# Fitting a nanobody to a helix-turn-helix domain

A protein surface that mixes hydrocarbon with charge poses a double problem: a binder must cover the nonpolar groups while leaving the charged ones with water or a suitable partner. The target here, a bacterial helix-turn-helix domain-containing protein, presented such a surface across its helices and adjoining loops. The binder was a nanobody (VHH). All structures and binding outcomes described here were computed, not measured in an assay.

Target sequence: MRPKKKSLGLVIVSLREHAKLSQELLAERAGVHRTYISQLERNLKSPTVETLTKIAFALGHKASRLLQLMEGDFDEL

Starting nanobody: QVQLVESGGGLVQAGGSLRLSCAASGSIFRNNNMGWYRQAPGKQRELVAAINTDGDTVYADSVKGRFTLSRDNAKNTVYLQMNSLKPEDTAVYYCNVLSVDDYWGQGTQVTVSS

Folding the sequences together gives this model.
């Protein structure tokens, strides 16, 4: 049985919707433009590590948690 | 219910320092990332710094090396130490509980004169 990998966009959508944040509110809290959040969620952009960390913090997580979810280990989601 | 109280703002000369505090109530503080934001007249509110529950921090490029964010979980308080202040740091500074809707402080004014 293999872990199922997830895109960064899917992870961001999932965490944002769980936290009940709009794209606009997430963008404001992460210090990025709302369009950039939309592009990330559609997998059209790749962030720097610094930008990923800001987004993770705005979602209530660490950057490492987002990367863990992307790797798709059979850890709890 | 979380209530946020900012303090420590004021008037200071360029090159000076201020320390802002944000006190919160309740378990939301202990379990959530916290952030400082600022809004200058006629500008959009922007991220200044954020800190996670482990004490790791991120900063806006404009304040790196000058500002330091820390948290004291026993007091439910975050501190923003602002050094080497510049006139462009003039703004109302707001504290926020990240990833939780509608929990903003009232803000504290920081004015840096040249």

Residues are numbered sequentially along each chain, not by an antibody convention. In the starting model, binder N52, V58 and L98 gathered around target F57, binder Y37 hydrogen-bonded to the backbone of target R29, and binder D54 and K64 formed salt bridges with target K62 and E50, respectively. Each variant was made from, and compared with, the best design so far, called the working design.

## 1. N96→F/D102→E

The CDR3 substitutions N96→F/D102→E were predicted to weaken binding greatly. Both original residues had only grazed target R29, and the variant could not be placed on the target with confidence. The bulky ring or the longer acid may have fitted poorly, but their effects could not be separated. The starting design was retained.

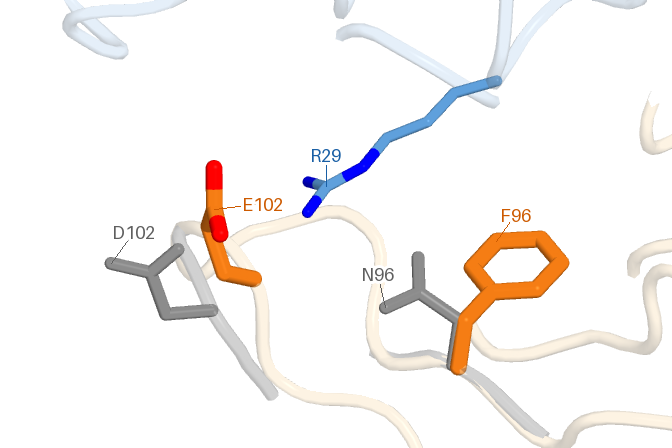
N96→F/D102→E laid onto the earlier pose near target R29, with old side chains gray, new ones orange and target residues blue. These views use one predicted model apiece and draw its polar contacts as dashes; the text follows the consensus of the predictions, so the two can differ.

## 2. A50→L

A50→L, in CDR2, was predicted to strengthen binding greatly. Alanine had scarcely reached target F57, whereas leucine lay against both that ring and target K54. Because a lysine side chain is hydrocarbon for most of its length, leucine probably filled a gap between two nonpolar surfaces. Although binder L98 lost its packing with target F57, this variant became the working design.

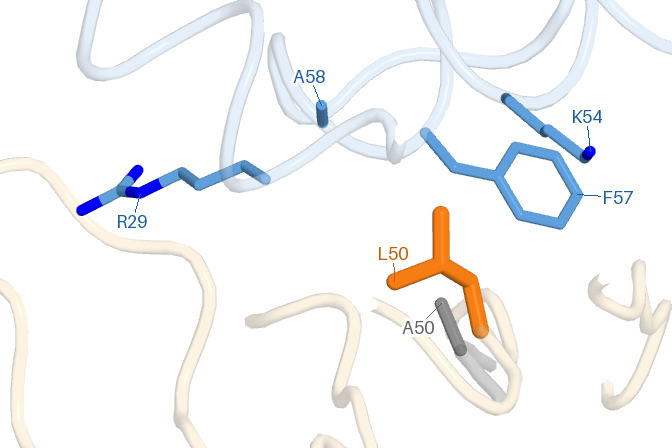
A50→L with target R29, K54, F57 and A58.

## 3. N52→D/D102→K

With N52→D/D102→K, predicted binding strengthened. Binder D52 kept the asparagine's contact with target F57 and added a salt bridge to target K62, as did the unchanged binder D56. At position 102, lysine gave up the aspartate's salt bridge to target R29, present in the working design, and rested against target L25. Either the acidic cluster or the new nonpolar contact could have supplied the gain. Both substitutions were carried forward.

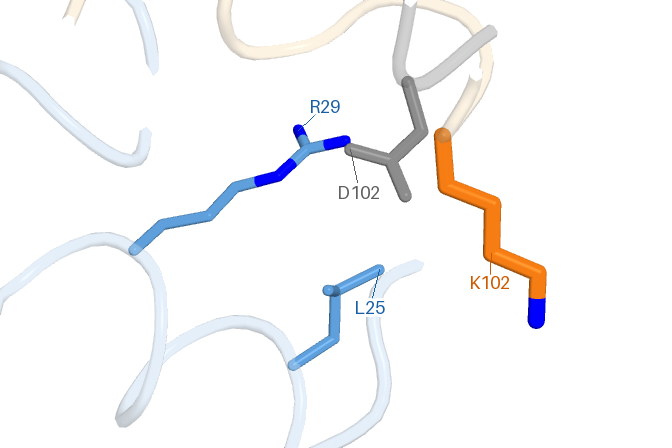
D102→K with target L25 and R29.

## 4. L50→I/T57→I

Introducing L50→I/T57→I weakened predicted binding sharply. Binder I50 still met target F57 but no longer reached target K54, while binder position 57 stayed at the fringe of target F57. Isoleucine branches closer to the backbone than leucine and may have filled the gap less well, although the second substitution could also have contributed. Neither was kept.

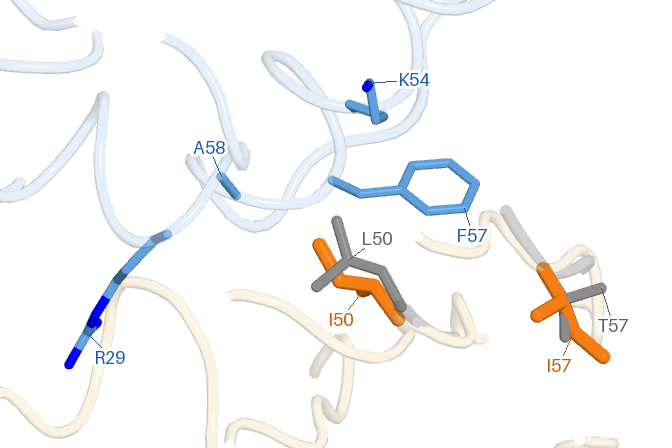
L50→I/T57→I with target R29, K54, F57 and A58.

## 5. N33→S/K102→S

The pair N33→S/K102→S was predicted to weaken binding severely and was discarded. Binder N33, in CDR1, had hydrogen-bonded to the backbone of target F57 and H61 and lain against target G60; binder K102 had covered target L25. The variant yielded no reliable complex. Serine was plausibly too short for either role.

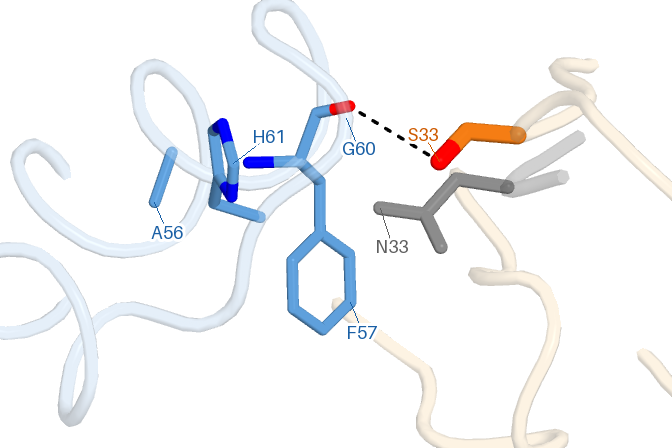
N33→S with target A56, F57, G60 and H61.

## 6. V97→G

V97→G was predicted to weaken binding, so valine stayed. It had only brushed target R29, and glycine made no consistent contact. Binder D54 gained packing with target K62 and binder L98 a backbone hydrogen bond to target R29, so the contacts did not explain the decline. Glycine may have made CDR3 too flexible.

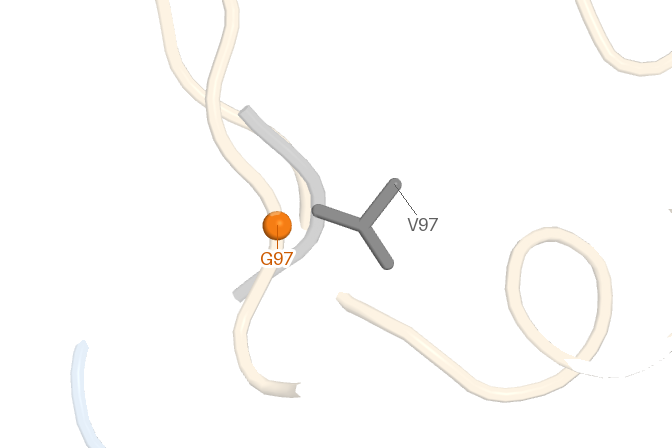
V97→G, with no target residue close enough to be drawn.

## 7. I51→L

For I51→L, the prediction was much weaker binding. Binder I51 had made only marginal contact with target F57, yet its isomer left the model without a dependable binding position. Direct contacts could not account for this; isoleucine may have supported the shape of CDR2. It was retained.

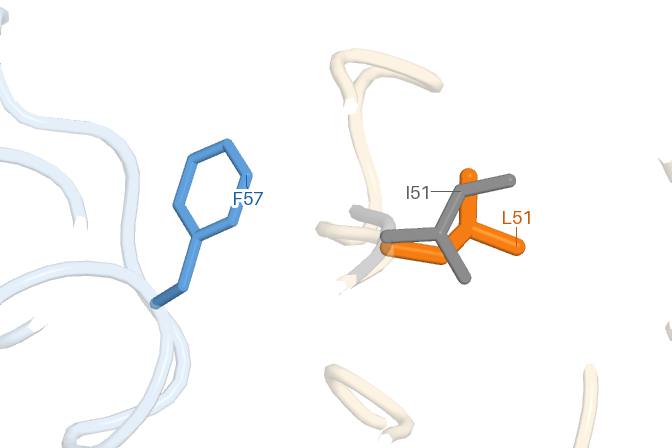
I51→L laid onto the earlier pose near target F57.

## 8. L98→M/S99→T

L98→M/S99→T was predicted to strengthen binding. Both original CDR3 residues had merely skimmed the target. Binder M98 now nestled against target R29 and A58, and binder T99 against target A19 and L59. Binder V58 also gained packing with target T53, and binder W104 with target R29. Methionine's flexible chain and threonine's extra methyl group probably improved the fit, though neither was tested alone. This variant became the working design.

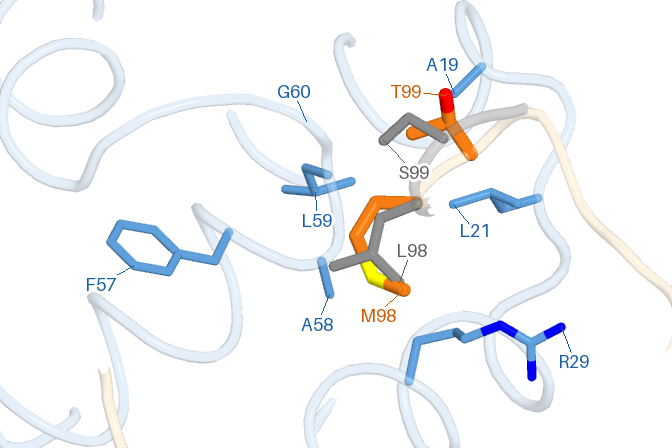
L98→M/S99→T with target A19, L21, R29, F57, A58, L59 and G60.

## 9. M98→Y

M98→Y brought a large predicted weakening of binding and was not kept. Methionine had fitted against target R29 and A58, but with tyrosine no convincing complex emerged. A broad, rigid ring probably could not occupy the space taken by a slender chain.

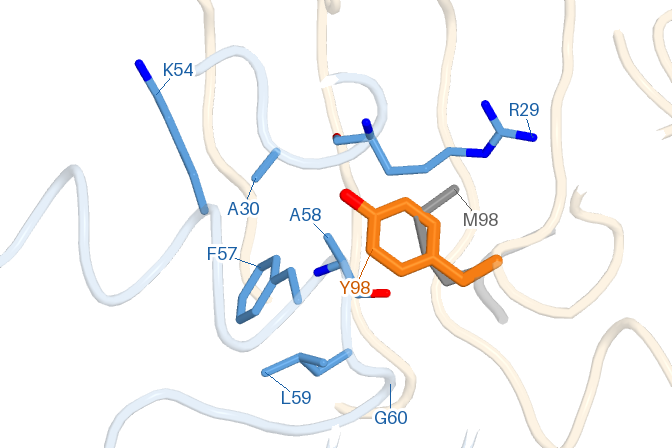
M98→Y laid onto the earlier pose, with target R29, A30, K54, F57 and A58 among its neighbors.

## 10. D52→E

D52→E was predicted to weaken binding drastically. Aspartate had both touched target F57 and paired with target K62; the glutamate variant could not be positioned reliably. Since the charge was unchanged, the extra methylene group was the likely problem, at a position that had also accepted the short asparagine. Aspartate remained.

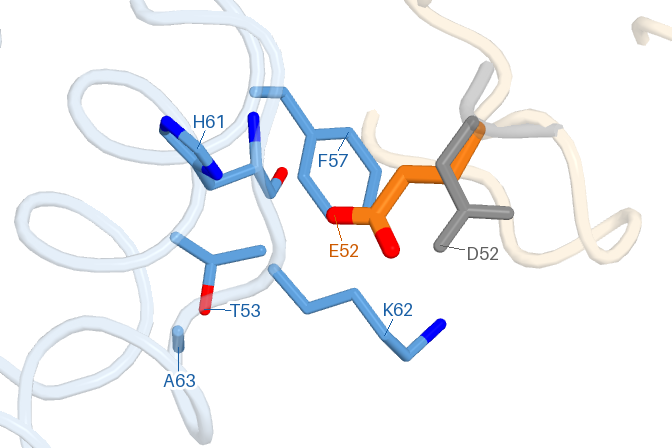
D52→E laid onto the earlier pose near target T53, F57, H61, K62 and A63.

## 11. I51→R/T57→V

Under I51→R/T57→V, predicted binding weakened steeply, and the working design stood. Both binder residues had been peripheral to target F57, and the variant's placement was uncertain. Arginine may have disturbed the support beneath CDR2, as suspected for leucine, but the loss of threonine's hydroxyl could also have mattered.

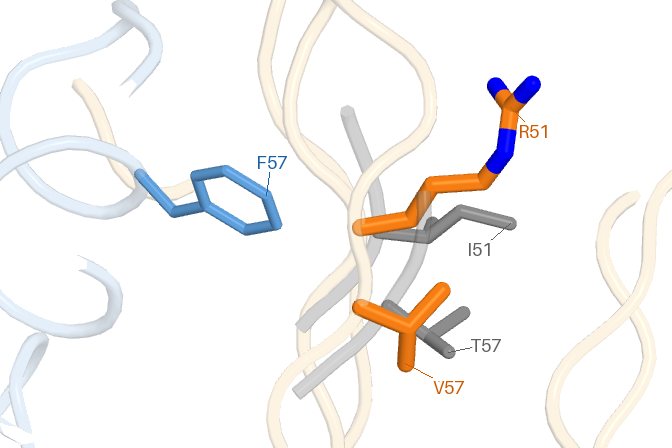
I51→R/T57→V laid onto the earlier pose near target F57.

## 12. Y59→F/M98→N

Y59→F/M98→N was predicted to weaken binding greatly. Binder position 59 remained at the edge of target E50 and K54. Binder N98 kept contact with target A58 but exchanged packing against target R29 for a backbone hydrogen bond to it, and binder V97 gained a similar bond. Meanwhile, binder L47 lost contact with target K54, binder W104 with target E28, and binder K102 with the backbone of target K20. The new hydrogen bonds apparently did not compensate, and neither substitution was adopted.

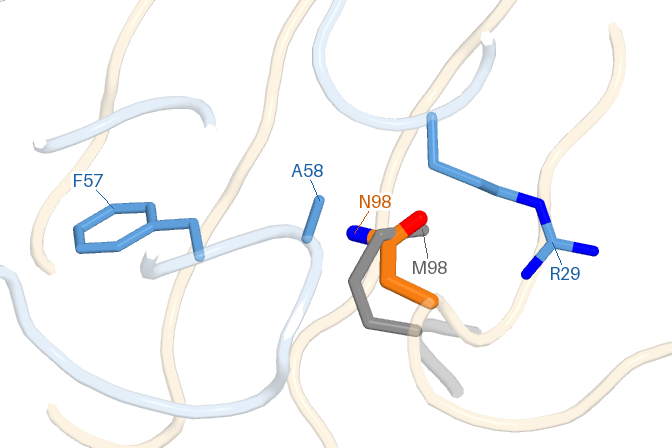
M98→N with target R29, F57 and A58.

## 13. N96→Y/T99→M

Combining N96→Y/T99→M gave far weaker predicted binding, and the pair was dropped. Binder N96 had by now lain against target R29 and hydrogen-bonded to it, while binder T99 had touched target A19 and L59. No trustworthy arrangement was found with the larger residues. Crowding was plausible at either position; this was the second variant with a ring at 96 to fare badly, though neither isolated that change.

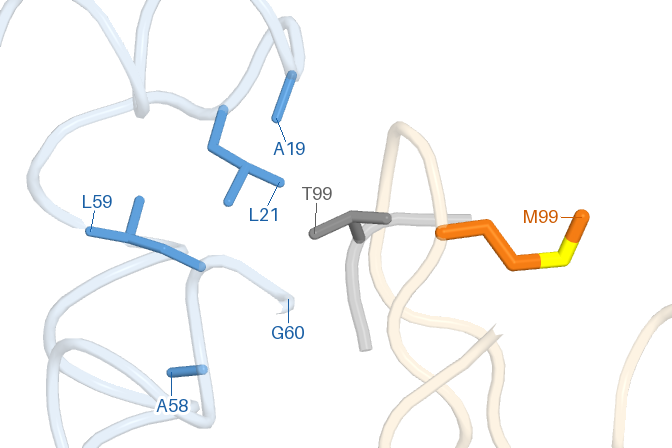
T99→M laid onto the earlier pose near target A19, L21, A58, L59 and G60.

## 14. K102→Y

K102→Y was predicted to weaken binding profoundly. Lysine had laid its chain along target L25 and hydrogen-bonded to the backbone of target K20, whereas the tyrosine variant had no well-defined binding mode. A slim, flexible chain with a charged tip seemed to suit this position better than a ring. Lysine was kept.

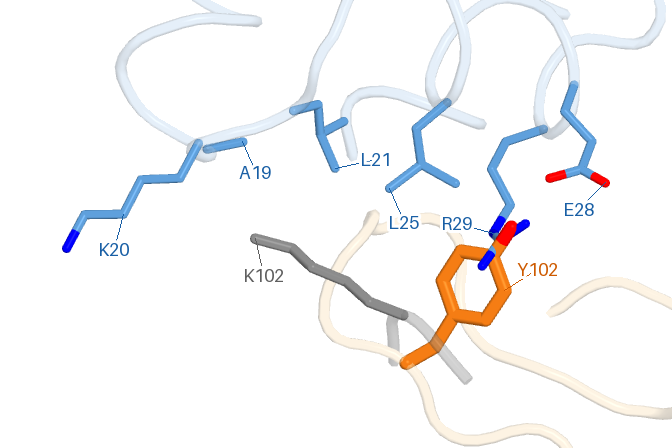
K102→Y laid onto the earlier pose near target A19, K20, L21, L25, E28 and R29.

## 15. K102→R

With K102→R, binding was predicted to weaken. Arginine preserved the contact with target L25 and formed a salt bridge with target E28, but lost the bond to the backbone of target K20. Binder N96 also lost its hydrogen bond to target R29, and binder T99 its packing with target A19 and L59. The larger charged group may have shifted CDR3, costing more than the salt bridge returned. Lysine again stayed.

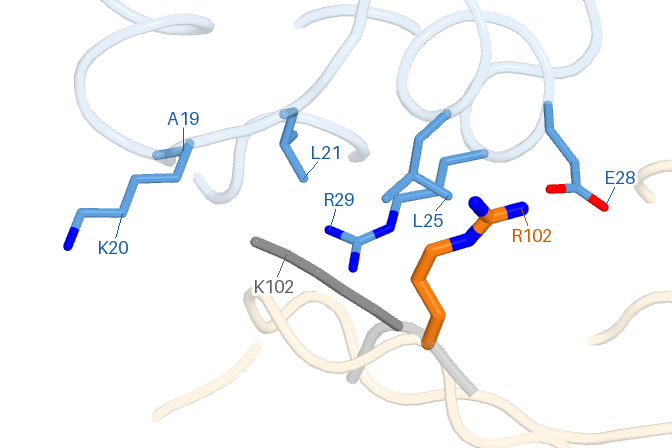
K102→R with target A19, K20, L21, L25, E28 and R29.

## 16. D56→Y/K102→Y

D56→Y/K102→Y was predicted to weaken binding greatly. Binder Y56 traded the salt bridge with target K62 for packing against target T53 and F57. Binder Y102 kept lysine's contacts and also reached target L21, while binder Y59 and T99 gained backbone hydrogen bonds to target K54 and R29, respectively. However, binder N96 and T99 lost the same contacts as in the arginine variant. Disturbance of CDR3 and loss of the ion pair may both have contributed, and the variant was set aside.

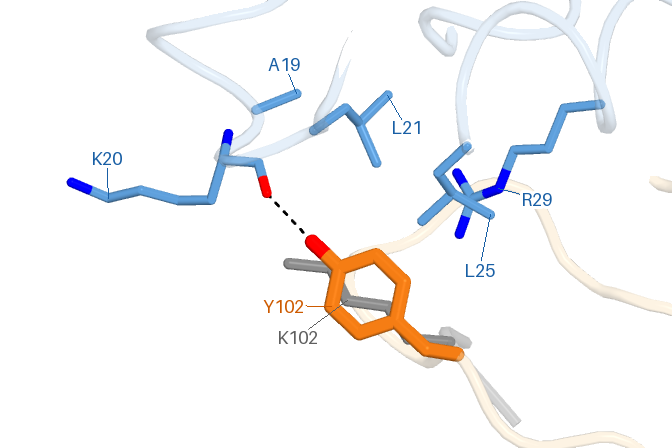
K102→Y with target A19, K20, L21, L25 and R29.

## The final design and the target's preferences

The best design was variant 8, carrying A50→L/N52→D/L98→M/S99→T/D102→K. It was predicted to bind far more strongly than the starting nanobody, and its interface was modelled with confidence.

Final nanobody: QVQLVESGGGLVQAGGSLRLSCAASGSIFRNNNMGWYRQAPGKQRELVALIDTDGDTVYADSVKGRFTLSRDNAKNTVYLQMNSLKPEDTAVYYCNVMTVDKYWGQGTQVTVSS

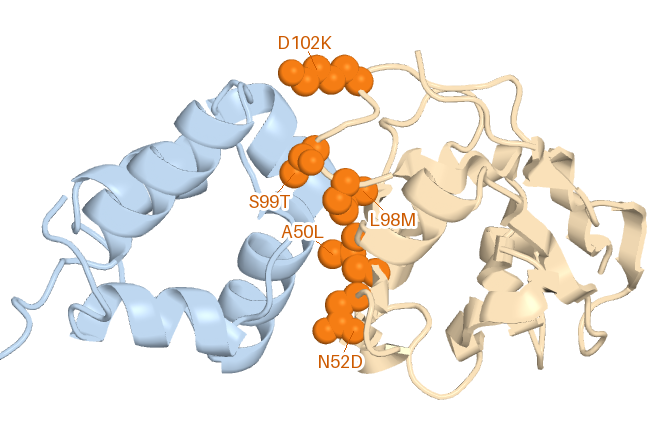
The whole final complex, with the target pale blue, the binder pale orange and side chains that differ from the start shown as orange spheres.

The predictions favored aliphatic cover for target F57 and K54, provided by binder V58 and by L50, the only gain traced to a single substitution. Beside this patch, they favored short acids at binder positions 52, 54 and 56 facing target K62, with binder N33 bonding to the target backbone. Framework residues Y37, L47, K64 and W104 extended the interface.

In CDR3, the predictions favored a small amide at 96 and a flexible nonpolar chain at 98 against target R29, a compact threonine at 99 against target A19 and L59, and lysine at 102 along target L25 and the K20 backbone. They argued against tyrosine at 98 or 102, arginine at 102, a longer acid at 52 and, less directly, rings at 96. Binder I51 and V97 were best left intact despite their slight contact with the target. Throughout, matching a side chain's length and shape appeared to matter more than gaining an extra polar contact.